Biochemist: The target is a quercetin dioxygenase-like cupin family protein from Actinomycetes.

Target sequence: MTTPEVGTELVNPVAGTKTVFVATATSTDGEHVEVEATYPPNSTRPARHVHPSQTEHFAVLAGSLEVRRGGEAFTAGVGEEFSVEPGVAHQMWAGDDGAVFRWRTSPALRTGELYCSMWECARDNDWAPSGLQMLEAVSAFGDEFRLA

Starting minibinder: NIAMSKKYDELLEKLGKFLEKKMSPMLKSSFGITAEEFLEEIRSVVDYYLNEEGDPKKAAKFMKKQLKRLKGLSGDDEELDKIEIMHEEIVGN

Predicted starting complex, target first:
Amino acid sequence: MTTPEVGTELVNPVAGTKTVFVATATSTDGEHVEVEATYPPNSTRPARHVHPSQTEHFAVLAGSLEVRRGGEAFTAGVGEEFSVEPGVAHQMWAGDDGAVFRWRTSPALRTGELYCSMWECARDNDWAPSGLQMLEAVSAFGDEFRLA
Amino acid sequence: NIAMSKKYDELLEKLGKFLEKKMSPMLKSSFGITAEEFLEEIRSVVDYYLNEEGDPKKAAKFMKKQLKRLKGLSGDDEELDKIEIMHEEIVGN
């Protein structure tokens, strides 16, 4: 299990995504993990999911995010911020211009390690990992991530 | 082993319905695959252990591991619980 450092970059050249750690569990003594994330235009819509005990906070730096949070639907543009509370089902994806955003998760737990596990799985499998490979990569992180 | 393969075929049919109902959007968005593709991946491994290696203990170990992983992601789910019980019956004979 890889633990990221501040400045660690996770680039997926096939998905067109980039994640740069600006704070880690180690650097914040477990208080939060924070990344600057880059999504391509019209990024794939994720499944609705929850974080059982973590709050997420997002600040859009470029482009826009399409957000579904609980029963709400909205677009967050440059300079806008929003949060997702523990246990609230949500999903988000980039709009027509892509998105660059700050993404903070509190408390940190092993969220940084989850991101690294998924990235390493993709990297090690030609950026096209199988379903079983991805299931293995995420299966230890039930405290950080569950389906809604 | 035709009898064992038939029991697993019945389990895999129910697993496919669970994946379609509960997991399909995540499989598509995060894994880049359909529920049908993921089910066929699982079936392929089970069939390999049962028919090419002739080792039902390896098939059982593999399936038990995947069901545990899926339960970790889905949390409590009545259909997944029933599938786990079916698998225990296959294993326990």

Structural biologist: All structures and binding effects here are model predictions, and experiments might show otherwise.

Biochemist: In binder helix 1, Ser29 touches target Pro46 and hydrogen-bonds to Ala47's backbone. In helix 2, Glu41 hydrogen-bonds to target Ser130 and the backbone of Gly131 and Leu132. Do p.Ser29Gly and p.Glu41Ala improve binding, or are they a liability?

Structural biologist: They're a large predicted liability, leaving no reliable pose. Neither new residue has a side chain capable of those hydrogen bonds.

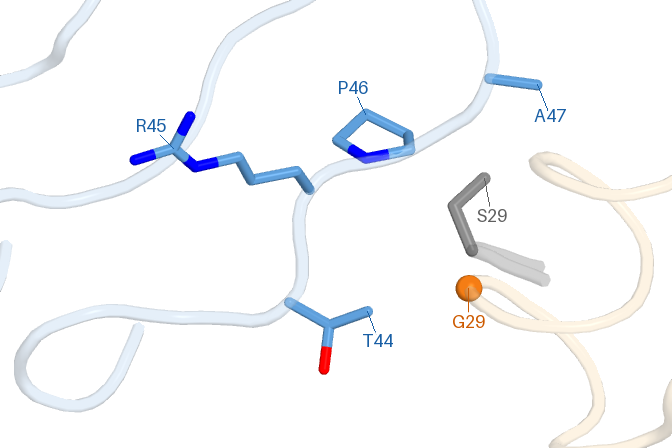
Replacement p.Ser29Gly near target Thr44, Arg45, Pro46 and Ala47, with the old side chain gray, the new orange and target residues blue. In every panel, a dashed line is a polar contact in that particular model; the text follows the consensus of the predictions, so the two can differ.

Biochemist: Binder Phe38 covers target Gly131, Leu132 and Leu135, and Leu70 in helix 3 also meets Leu135. Is the p.Phe38Leu, p.Leu70Arg variant a weaker or stronger partner?

Structural biologist: Much weaker, the model suggests, with no dependable placement. Shrinking one side chain and charging another probably spoils this hydrophobic patch.

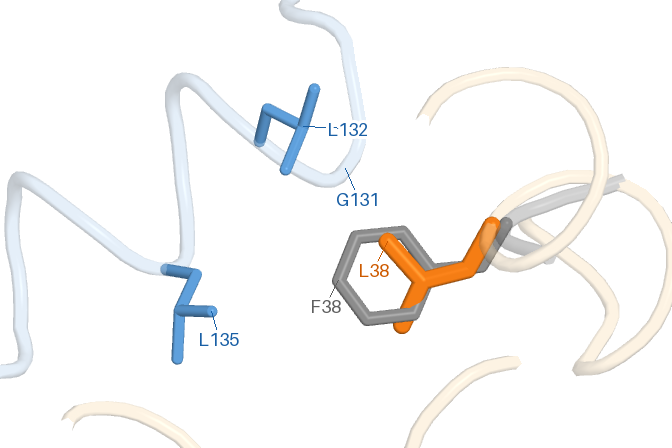
Replacement p.Phe38Leu, overlaid on the earlier pose, beside target Gly131, Leu132 and Leu135.

Biochemist: Binder Pro25 rests on target Ala47, while Lys28 has no lasting contact. How would p.Pro25Ala and p.Lys28Glu change engagement?

Structural biologist: Predicted engagement is about unchanged, so the baseline stays. Alanine still meets Ala47, and Glu28 makes no stable contact, which may explain the tolerated charge reversal.

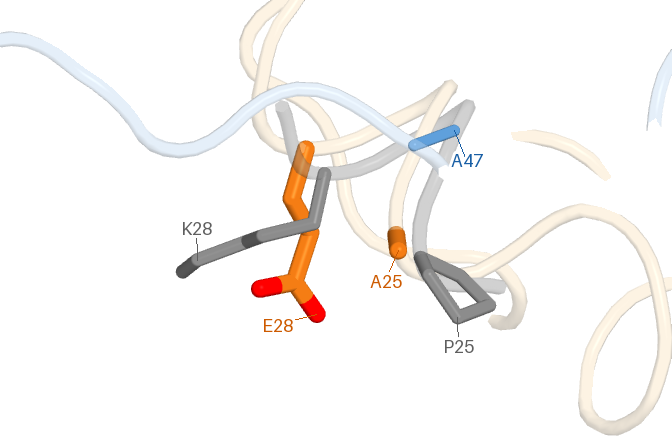
Replacements p.Pro25Ala and p.Lys28Glu with target Ala47.

Biochemist: Binder Arg69 lies against target Leu135 and Ser139 and salt-bridges Glu136; Gly72 grazes Gly142 and Arg146. Evaluate p.Arg69Asp with p.Gly72Leu against the baseline.

Structural biologist: The variant probably underperforms it by far. Asp69 keeps Leu135 and Ser139 but loses the bridge, plausibly repelling Glu136. Leu72 only skims the target.

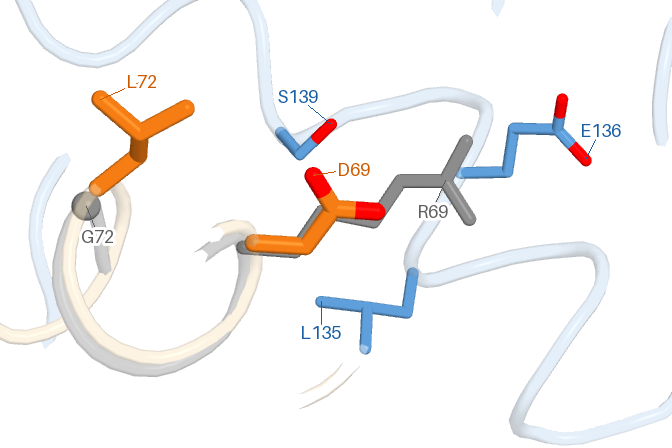
Replacements p.Arg69Asp and p.Gly72Leu near target Leu135, Glu136 and Ser139.

Biochemist: Binder Met26 contacts target Ala47 and Leu147, and Ile33, in a loop, brushes Gly131. Do p.Met26Phe and p.Ile33Val help or hinder?

Structural biologist: They improve predicted binding and enter the baseline. Phe26 keeps both partners and adds target Phe145, so its ring may fill the space between these loops better. Val33 still brushes Gly131, and binder Pro25 eases off Ala47.

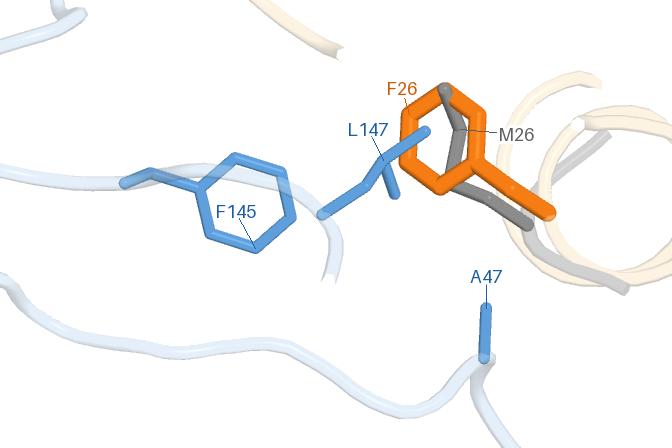
Replacement p.Met26Phe among target Ala47, Phe145 and Leu147.

Biochemist: Binder Pro25 now just grazes target Ala47, as Gly72 does Arg146. Is the p.Pro25Glu, p.Gly72Val variant weaker or stronger?

Structural biologist: Stronger in the predictions, making it the baseline. Glu25 settles against Ala47, Val72 skims target Ser139, Gly142, Phe145 and Arg146, and binder Glu41 nestles against Ser130 and Gly131. The gain may be spread over these small adjustments.

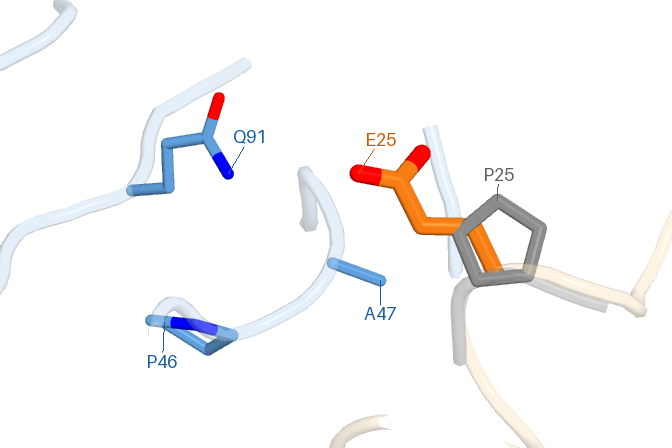
Replacement p.Pro25Glu near target Pro46, Ala47 and Gln91.

Biochemist: Binder Phe31 spans target Gly131, Met134, Leu135 and Val138. Leu73 meets Leu135, Val138 and Phe145, with a backbone hydrogen bond to Leu147. How would p.Phe31Tyr and p.Leu73Phe change engagement?

Structural biologist: They weaken modelled engagement. Tyr31 retains only Met134, perhaps because its hydroxyl suits this nonpolar surface poorly. Phe73 keeps the backbone bond but trades packing on Leu135 for Leu147.

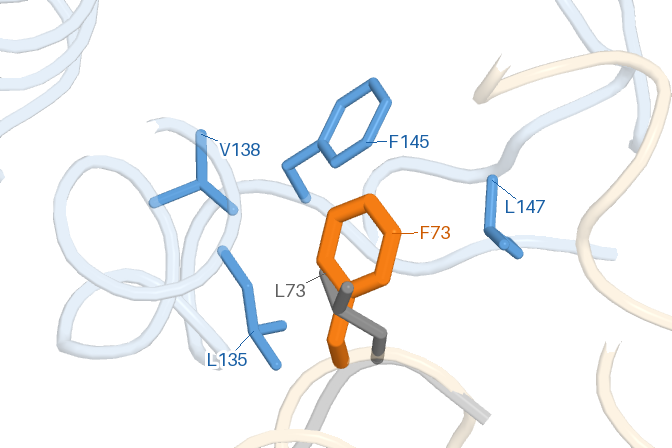
Replacement p.Leu73Phe among target Leu135, Val138, Phe145 and Leu147.

Biochemist: Binder Arg69 pairs with target Glu136, and Leu70 sits on Leu135. How does p.Arg69Glu with p.Leu70Pro compare with the baseline?

Structural biologist: It probably falls far short. The bridge goes, although binder Lys65 forms another with Glu136. Pro70 still touches Leu135 but may distort helix 3, whose Gln66 and Leu73 both lose contacts.

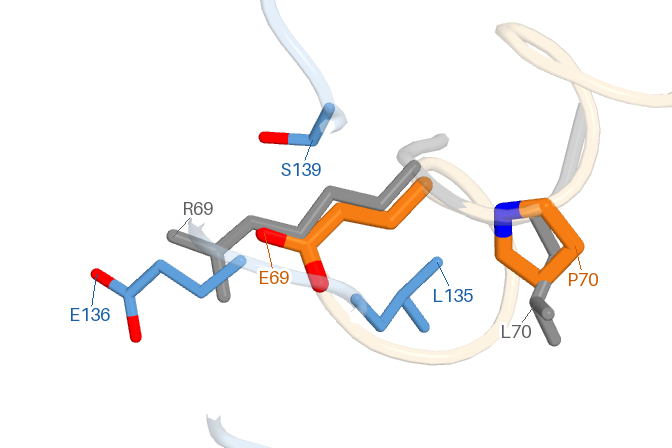
Replacements p.Arg69Glu and p.Leu70Pro beside target Leu135, Glu136 and Ser139.

Biochemist: Binder Phe26 meets target Ala47, Phe145 and Leu147, while Leu70 meets Leu135. Are p.Phe26Ala and p.Leu70Ala an improvement or a liability?

Structural biologist: A severe predicted liability, with no trustworthy pose. Methyl groups presumably leave both hydrophobic sites underfilled.

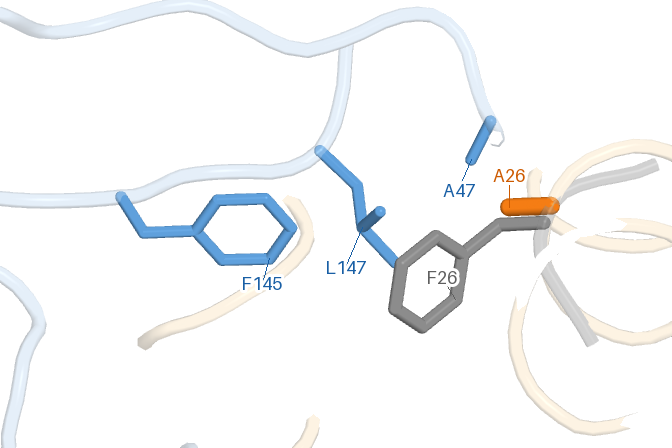
Replacement p.Phe26Ala near target Ala47, Phe145 and Leu147.

Biochemist: Binder Ser30 brushes target Met134, and Leu73 contacts Leu135, Val138 and Phe145. Is the p.Ser30Leu, p.Leu73Trp variant weaker or stronger?

Structural biologist: Weaker, the model indicates. Leu30 reaches Phe145 and Trp73 hydrogen-bonds to Val138's backbone, but position 73 loses Leu135. Fit may matter more there than bulk.

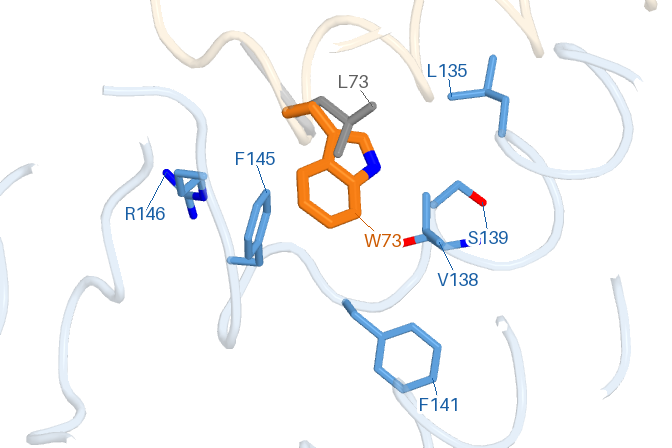
Replacement p.Leu73Trp with target Leu135, Val138, Ser139, Phe141, Phe145 and Arg146.

Biochemist: Binder Leu70 and Leu73 share target Leu135. What would p.Leu70Trp and p.Leu73Phe do to engagement?

Structural biologist: They sharply weaken it in the predictions. Both rings touch Leu135, and Phe73 adds Ser139, but the backbone bond to target Leu147 disappears. Two bulky neighbors may push helix 3 out of position.

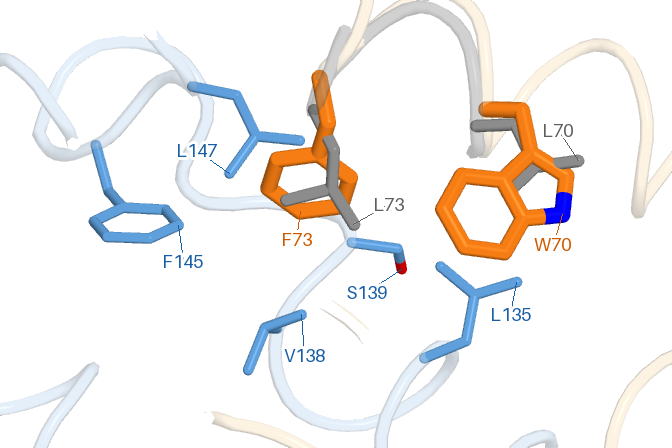
Replacements p.Leu73Phe and p.Leu70Trp near target Leu135, Val138, Ser139, Phe145 and Leu147.

Biochemist: Binder Glu41 hydrogen-bonds to target Ser130, Gly131 and Leu132, and Arg69 bridges to Glu136. Evaluate p.Glu41Tyr with p.Arg69Glu.

Structural biologist: The variant probably trails the baseline badly, and its placement is uncertain. Glu41's carboxylate seems to cap the start of a target helix, where backbone NH groups are exposed. Tyrosine would do that poorly, while Glu69 would face a like charge.

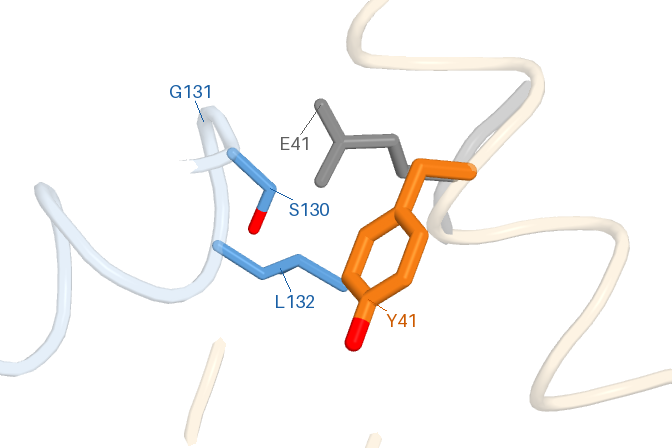
Replacement p.Glu41Tyr, overlaid on the earlier pose, near target Ser130, Gly131 and Leu132.

Biochemist: Binder Ser29 engages target Pro46 and Ala47's backbone; Ser74 has no persistent partner. Do p.Ser29Thr and p.Ser74Met help or hinder?

Structural biologist: They improve predicted binding and join the baseline. Thr29 keeps the hydrogen bond and, probably through its extra methyl, also reaches target Thr44 and Arg45. Met74 adds a hydrophobic contact with Leu147. Either could account for the gain, despite Glu41 packing less closely.

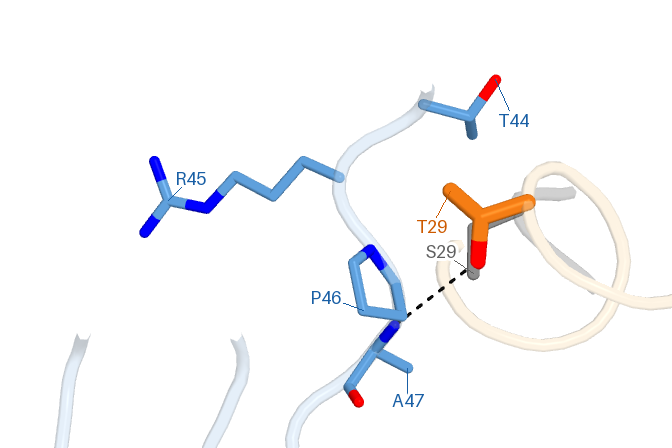
Replacement p.Ser29Thr against target Thr44, Arg45, Pro46 and Ala47.

Biochemist: Binder Phe26 touches target Ala47, Phe145 and Leu147, and Phe62 touches Leu132. Is the p.Phe26Ile, p.Phe62Val variant weaker or stronger?

Structural biologist: Far weaker, by prediction. Ile26 loses Phe145, and Val62 has no stable hold on the target. Both appear too short to replace the rings.

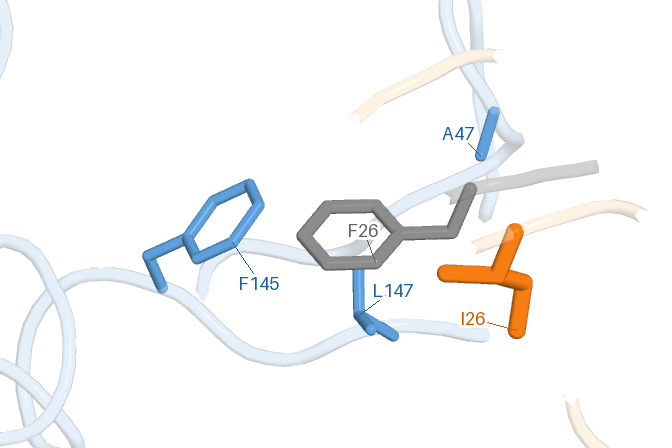
Replacement p.Phe26Ile among target Ala47, Phe145 and Leu147.

Biochemist: Binder Ile42 only grazes target Leu132. How would p.Ile42Arg, combined with p.Phe26Ile at the site beside target Phe145, change engagement?

Structural biologist: Modelled engagement weakens greatly, with no credible pose. The missing ring is a recurring suspect, though a charge beside Leu132 could also hurt.

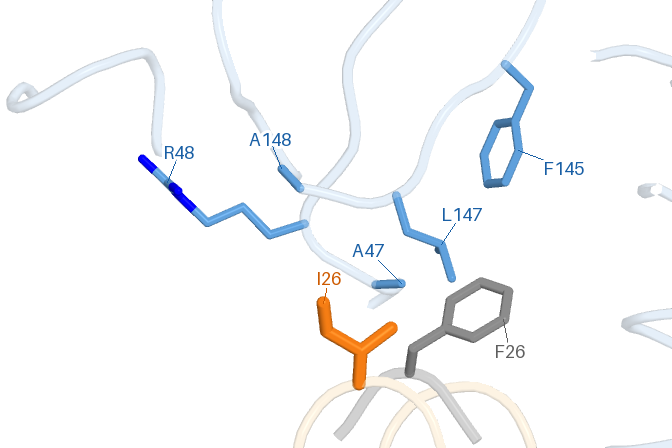
Replacement p.Phe26Ile near target Ala47, Arg48, Phe145, Leu147 and Ala148.

Biochemist: Binder Glu41 hydrogen-bonds around target Ser130, and Leu73 contacts Leu135, Val138 and Phe145. Evaluate p.Glu41Asp with p.Leu73Met against the baseline.

Structural biologist: The variant probably does much worse. Asp41 still touches Leu132 but loses the hydrogen bonds, suggesting that reach matters as well as charge. Met73 exchanges packing on Phe145 for Leu147.

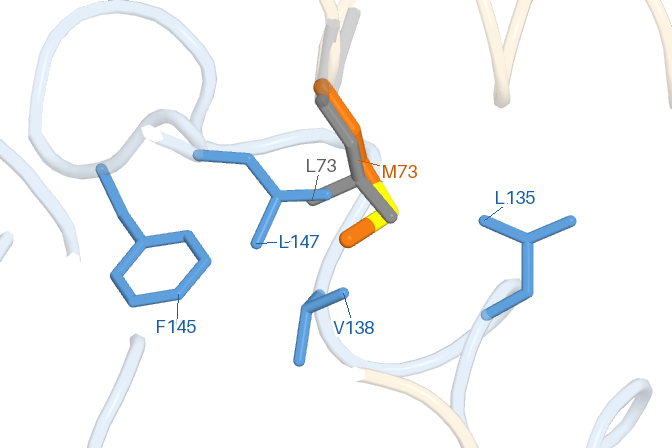
Replacement p.Leu73Met among target Leu135, Val138, Phe145 and Leu147.

Biochemist: Binder Phe31 covers target Gly131, Met134, Leu135 and Val138, while Ile42 skims Leu132. Are p.Phe31Leu and p.Ile42Leu an improvement or a liability?

Structural biologist: A large predicted liability. Leu42 lies against Leu132, but Leu31 gives up Leu135 and Val138, probably lacking the ring's breadth.

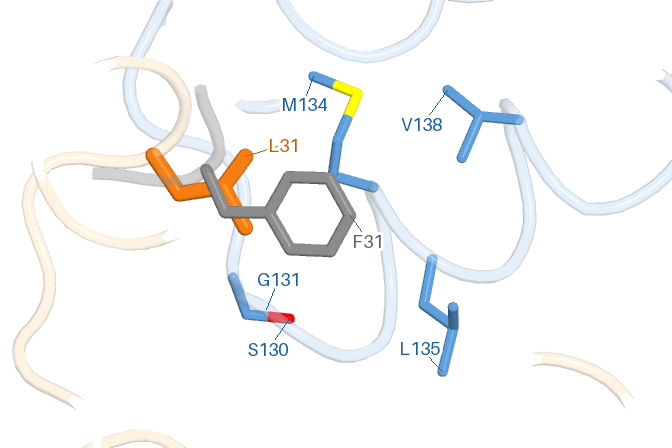
Replacement p.Phe31Leu beside target Ser130, Gly131, Met134, Leu135 and Val138.

Biochemist: Which design comes out best overall?

Structural biologist: The one carrying p.Pro25Glu, p.Met26Phe, p.Ser29Thr, p.Ile33Val, p.Gly72Val and p.Ser74Met. It is predicted to bind far better than the start, with a confidently modelled interface.

Its sequence: NIAMSKKYDELLEKLGKFLEKKMSEFLKTSFGVTAEEFLEEIRSVVDYYLNEEGDPKKAAKFMKKQLKRLKVLMGDDEELDKIEIMHEEIVGN

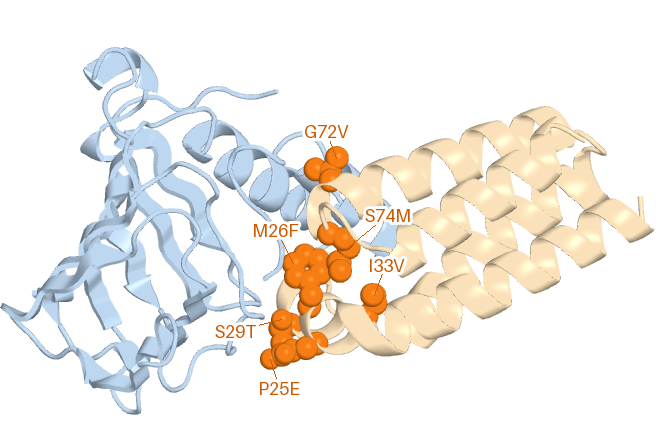
The final complex, with the target pale blue, the binder pale orange and side chains differing from the start as orange spheres.

Biochemist: What does this target want from a binder?

Structural biologist: Replacements came in pairs, so individual preferences are inferred. The predictions favor close-fitting hydrophobic cover for the target helix bearing Leu132, Leu135 and Val138, supplied by binder phenylalanines at 31, 38 and 62 and leucines at 70 and 73. They also favor binder Phe26 between target Ala47, Phe145 and Leu147, with Met74 against Leu147.

The favored polar anchors are binder Glu41 reaching target Ser130 and the adjoining backbone, Arg69 opposite Glu136, and Thr29 bonding to Ala47's backbone, alongside Leu73's backbone bond to Leu147. Binder positions 25 and 28 seem more forgiving.

The predictions disfavor shrinking those phenylalanines, adding a hydroxyl at 31, exchanging either leucine, putting an acid at 69, or replacing Glu41, even with aspartate.